Fitting a minibinder to an ArsR family regulator

How does a small helical protein cover a surface that mixes oily side chains with charged ones? Burying leucine, methionine and phenylalanine is usually favorable, but taking water away from a charged group is costly unless it finds a new partner. The largely helical site on this target, a bacterial ArsR family transcriptional regulator, presented both kinds of chemistry.

The target sequence: MDQELAIEAFAALAQDSRLAIFRLLVREGPGGLPVGEISRQLSIVPSTLSGHLGVLKRARLLKSTRHKREIHYAANLGAMSDLLRFMLEDCCNGRVENCGEIVSLLKSG

The starting minibinder, 85 residues long: MESLREQLRKIFKEHPPPMRKRFKKLLREYLKKNGGTRKTKKTAREMAKGFKALYLLFSDEGDDDDDDDDDIEDFFDDLDDMIDS

Nothing here was measured: all structures and outcomes were computed predictions. A script chose the replacements, and each mutant was compared with the parent sequence, meaning the best design up to that point. Replacements always refer to the binder.

1. L4E+P18H+L57M changed a residue in each of the binder's three interface helices. L4 had rested on target L77, P18 on target C91, and L57 on target F22 and R23. With these replacements, the binder was expected to bind about as tightly as before. The new side chains kept the same partners, which suggested some tolerance at these positions, although opposing effects could have cancelled. The parent sequence stayed.

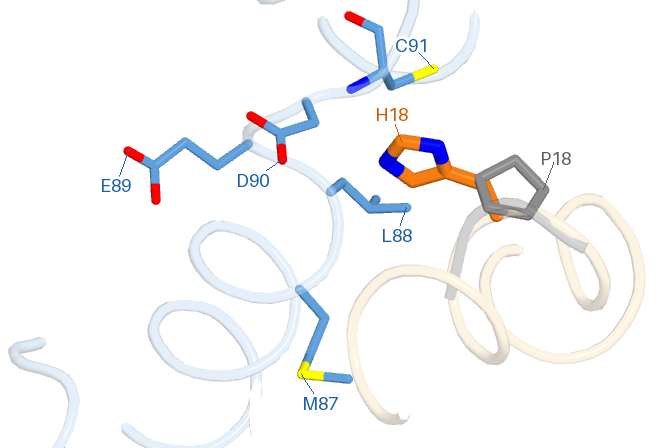
P18H beside target M87 through C91, with the old side chain gray, the new one orange and target residues blue. The close-ups each come from a single predicted structure, whose polar contacts are dashed; a bond that most other predictions lack is treated as absent in the text.

2. F23L replaced a ring on helix 2 that had lain against target F10 and M87. The target was predicted to find this mutant a looser partner. L23 only grazed M87, binder L26 also lost F10, and binder K49 lost its hydrogen bond to the backbone of target A14. Leucine is hydrophobic too, so the likely problem was size and shape: it could not fill the space of the ring.

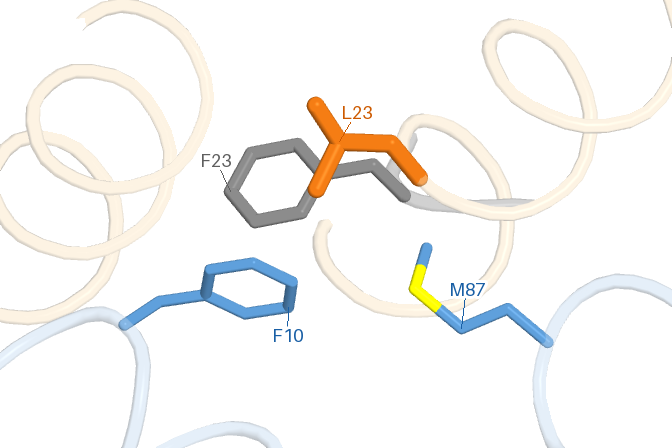
F23L with target F10 and M87.

3. F23L+E29S+E46Q combined the same replacement with the removal of two negative charges. Binder F23 had met target F10 and M87, E29 had brushed target Q3, and E46 had leaned on target A11 and A14. My read of the prediction: probably a loss in affinity. S29 and Q46 kept their predecessors' contacts, while L23 again hardly reached M87. The same neighboring contacts disappeared as with F23L alone, so that replacement seemed enough to explain the result.

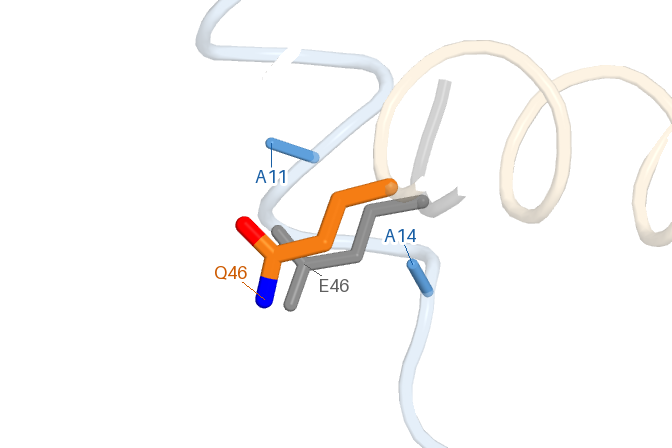
E46Q with target A11 and A14.

4. H15W+R22N+L54N altered the loop after helix 1, along with helices 2 and 3. H15 had touched target I102, R22 target F86 and M87, and L54 target L13 and M80. With this set, the binder was expected to bind far less tightly. It could not be placed reliably on the target, so there were no new contacts to interpret. A polar asparagine facing L13 and M80 was a plausible cost, but any of the three could have contributed.

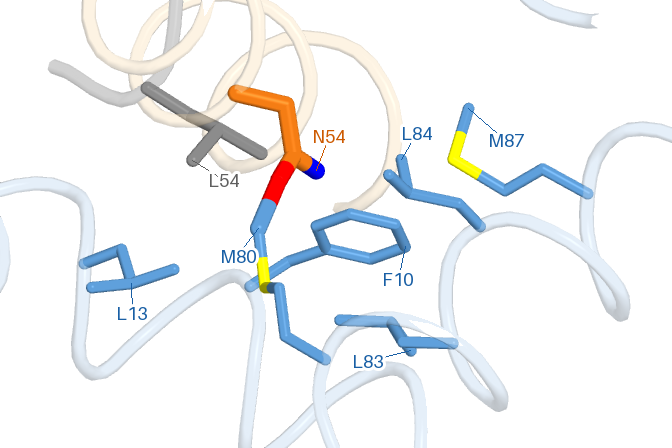
L54N among target F10, L13, M80, L83, L84 and M87.

5. Q7R+H15Y+M19L faced the target's C-terminal region. Q7 had skimmed target L105 and G109, H15 had sat against target I102, and M19 against target L88. Once these were engineered in, the target was predicted to find the binder a tighter partner. R7 lay along target L105 and S108 and hydrogen bonded to their backbone. Y15 kept I102, reached target N98 and hydrogen bonded to target E101, while L19 held on to L88. Arginine and tyrosine both offer a packing surface tipped with a polar group, which may have suited this mixed patch, though the credit could not be divided. This became the parent sequence.

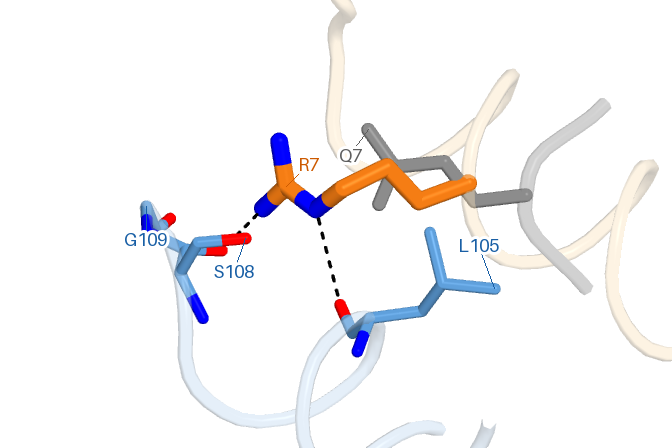
Q7R with target L105, S108 and G109.

6. R5Y replaced a helix 1 arginine that had contacted target V26 and L77. My read of the models: probably a gain in affinity. Y5 settled against V26 with no new partner, so the contacts alone did not explain the gain. A neutral ring may have suited this nonpolar spot better than a positive charge, particularly with target R27 nearby. R5Y was carried forward.

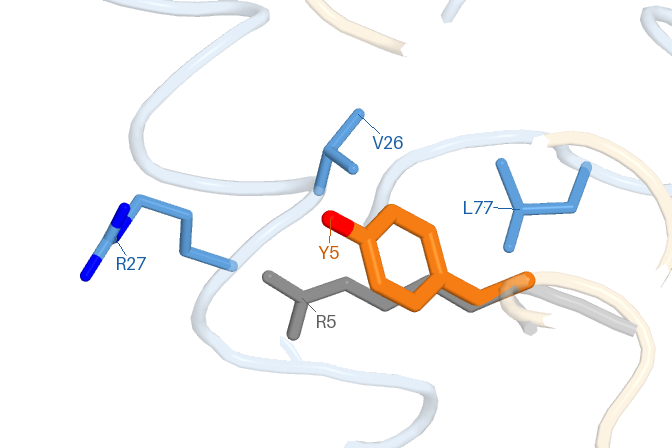
R5Y with target V26, R27 and L77.

7. R7E+L8E put two acidic residues in helix 1. In the current parent sequence, R7 had hydrogen bonded to the backbone of target L105 and K107, and L8 had nestled among target L77, M80, S81 and L84. With this pair, much weaker binding was expected. E7 touched target G109 and made neither hydrogen bond. E8 found the backbone of S81 but still faced M80 and L84. Glutamate cannot donate hydrogen bonds as arginine does, and its charge is costly to bury, so both replacements may have hurt.

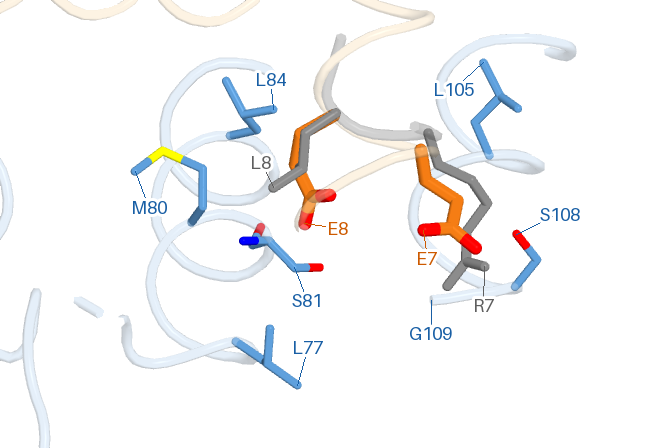
R7E and L8E with target L77, M80, S81, L84, L105, S108 and G109.

8. F23N+L26F in effect moved a phenylalanine one turn along helix 2. F23 had covered target F10 and M87, and L26 had met target Q3 and F10. The target was predicted to find this a far looser partner. F26 reached target Q3, F86 and M87, but N23 scarcely met M87, and neither engaged F10. A neighboring ring apparently could not stand in for the one at position 23.

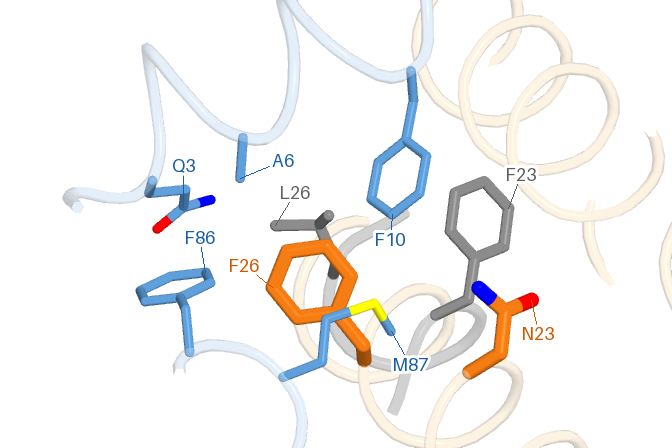
F23N and L26F with target Q3, A6, F10, F86 and M87.

9. I11V+D60Q shortened a helix 1 side chain and removed a charge from helix 3. I11 had touched target L84, L105 and L106, whereas D60 had no consistent partner. My read of the prediction: probably higher affinity. V11 traded L84 for target I102, and Q60 remained free of lasting contacts. Elsewhere, binder Y15 gained L105, binder P18 gained I102, and binder R22 gained target L88. Valine may have let this region settle differently, but an effect of the lost charge could not be excluded. Both replacements entered the parent sequence.

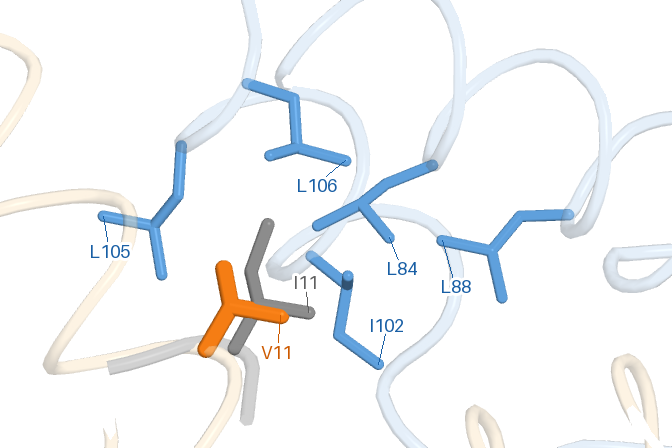
I11V with target L84, L88, I102, L105 and L106.

10. Y15N replaced the loop tyrosine, which had spanned target N98, I102 and L105 and hydrogen bonded to target E101. With Y15N, the binder was expected to bind less tightly. N15 retained only I102, and binder P18 slipped off target V96 and I102. This single replacement showed that the tyrosine mattered in the models, probably because it could cover the patch and reach E101 at once.

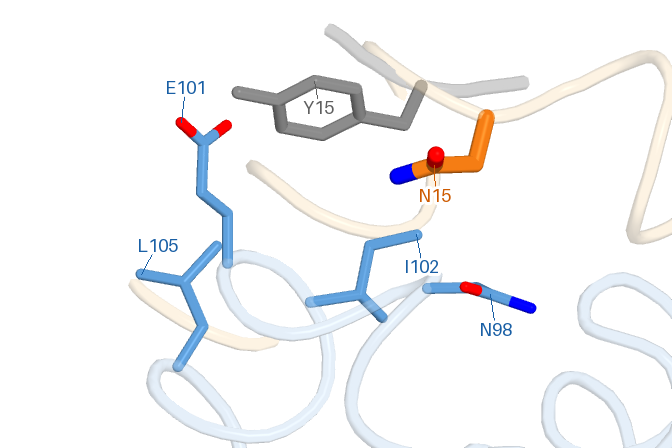
Y15N with target N98, E101, I102 and L105.

11. Y15V+R22W changed that same tyrosine and an arginine that had lain against target M87 and L88, hydrogen bonding to the backbone of target M87 and E89. In the models, the target found this a much looser partner. V15 had no stable contact. W22 reached target F10, M87 and C91 but lacked the backbone bonds, and binder F23 lost M87. The bulky tryptophan may have crowded its neighbor, adding to the cost of removing the tyrosine.

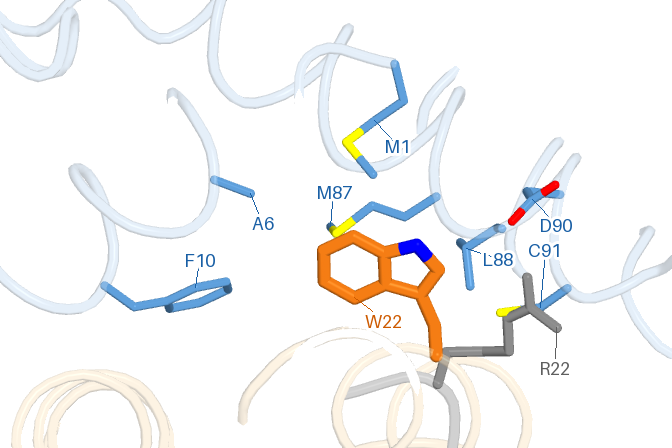
R22W with target F10, M87, L88, D90 and C91.

12. Y15H+F51V restored the original histidine opposite target I102 and shrank a helix 3 residue that had rested on target F10. My read of the computed result: probably a large loss in affinity. H15 made no lasting contact, while V51 still touched F10. The missing tyrosine contacts were a likely cause, and valine may have covered F10 less fully, but the two effects were not separated.

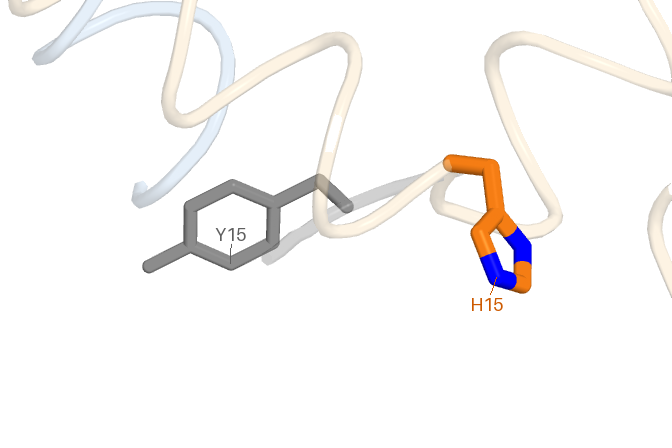
Y15H, with the old binder laid onto the new pose and no target residue drawn.

13. E14R+F23Q+A53G involved all three interface helices. E14 had no regular partner, F23 had lain on target F10 and M87, and A53 on target L19. With these replacements, the binder was expected to bind far less tightly. R14 formed a salt bridge with target E101, but Q23 kept only M87, and G53 merely brushed target L13 and L19. The new charge pair apparently could not repay the lost packing, and glycine may also have destabilized its helix.

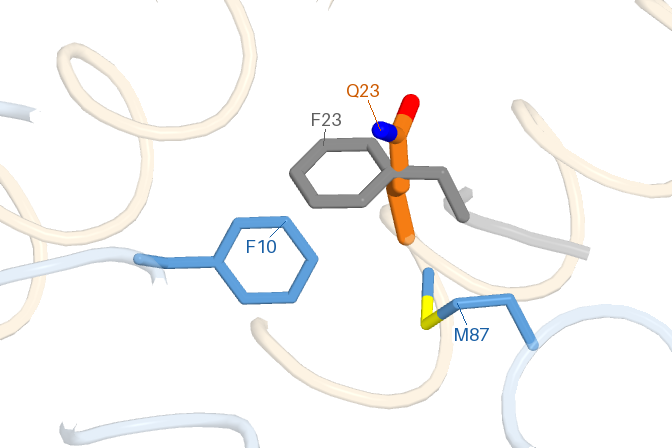
F23Q with target F10 and M87.

14. P18D replaced a proline near the start of helix 2 that had touched target V96 and I102. The target was predicted to find this an essentially unchanged partner. D18 kept both contacts and hydrogen bonded to target N98 and the backbone of target E97. Those bonds may have been offset by the cost of taking water from aspartate, or by lost packing at binder Y15 and L19. The parent sequence kept its proline.

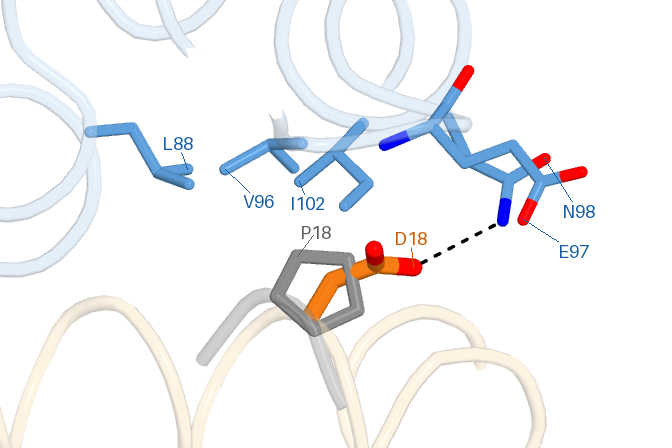
P18D with target L88, V96, E97, N98 and I102.

15. F12Y+Y30L+E61Q changed three widely spaced positions. F12 had contacted target L84, Y30 had rested on target I7, and E61 had formed a salt bridge with target R27. My read of the prediction: probably lower affinity. Y12 still met L84, but L30 hardly reached I7 and Q61 lost the salt bridge. Either loss could have mattered, as could the added hydroxyl near a leucine.

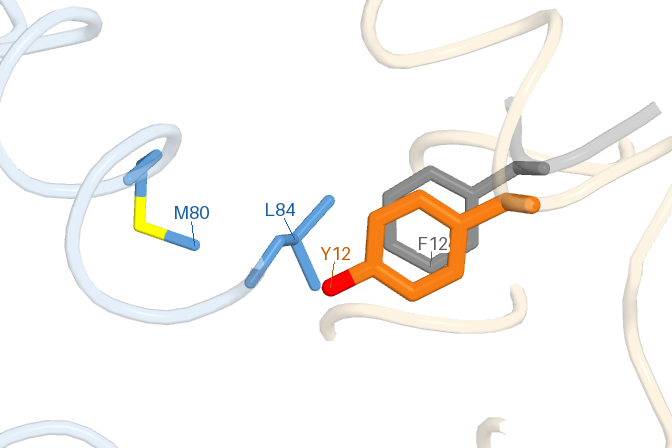
F12Y with target M80 and L84.

16. P18H+E46K replaced the proline next to target V96 and I102 and reversed a charge that had sat against target A11 and A14. With this pair, the binder was expected to bind less tightly. Both new residues kept those partners, and H18 added a hydrogen bond to the backbone of target E97. However, binder Y15 lost target L105, and binder R22 lost its bond to target E89. Since position 18 had seemed tolerant, the charge reversal was the likelier cause, though its contacts did not show why.

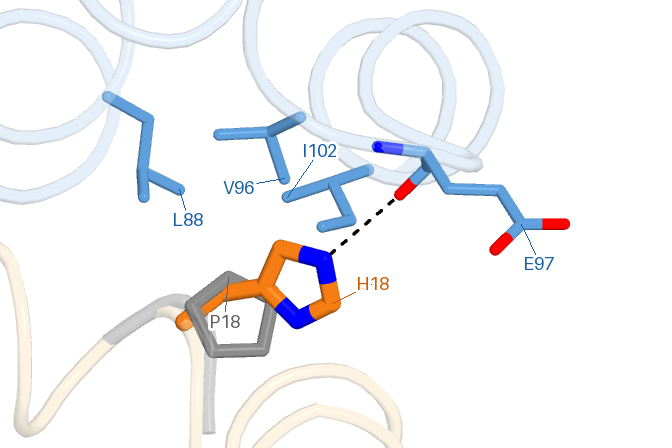
P18H with target L88, V96, E97 and I102.

The best design was mutant 9, which carried R5Y+Q7R+I11V+H15Y+M19L+D60Q relative to the start. It was predicted to be a far better binder than the starting design, and its interface was modelled with confidence.

The final sequence: MESLYERLRKVFKEYPPPLRKRFKKLLREYLKKNGGTRKTKKTAREMAKGFKALYLLFSQEGDDDDDDDDDIEDFFDDLDDMIDS

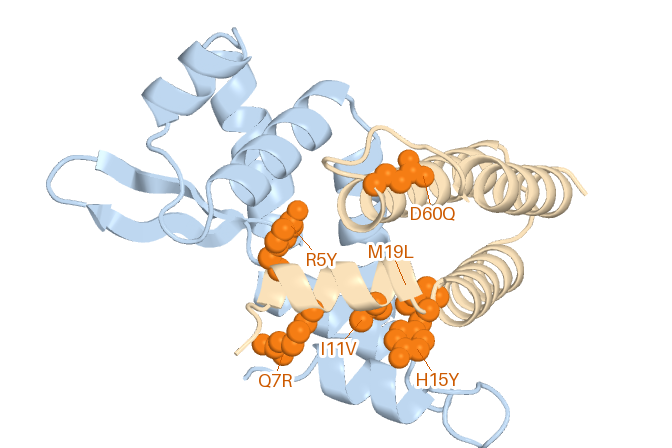
The whole final complex, with the target pale blue, the binder pale orange and side chains that differ from the start as orange spheres.

What the predictions favored was a well-filled hydrophobic center. The clearest need was phenylalanine at binder position 23, against target F10 and M87: every mutant with leucine, asparagine or glutamine there fared worse. Binder L26, M47, F51 and L54 also gathered around F10, while binder L8 and F58 covered target L77 and M80. Nonpolar side chains looked the safest choice at these positions, although none was tested alone.

Around that center, the predictions favored tyrosine at binder position 15, spanning target N98, E101, I102 and L105, and tyrosine at position 5 against target V26. Single replacements supported both. Binder R7 and R22 supplied hydrogen bonds to the target's backbone, and binder V11 and L19 supplied aliphatic packing, but the evidence for these came only from combinations. Binder position 18 allowed more freedom.

The predictions argued against shrinking the interface aromatics and, less directly, against polar or charged residues at binder positions 8 and 54 or a positive charge at 46. They also gave no reward to mutants that gained a hydrogen bond or salt bridge while giving up hydrophobic packing.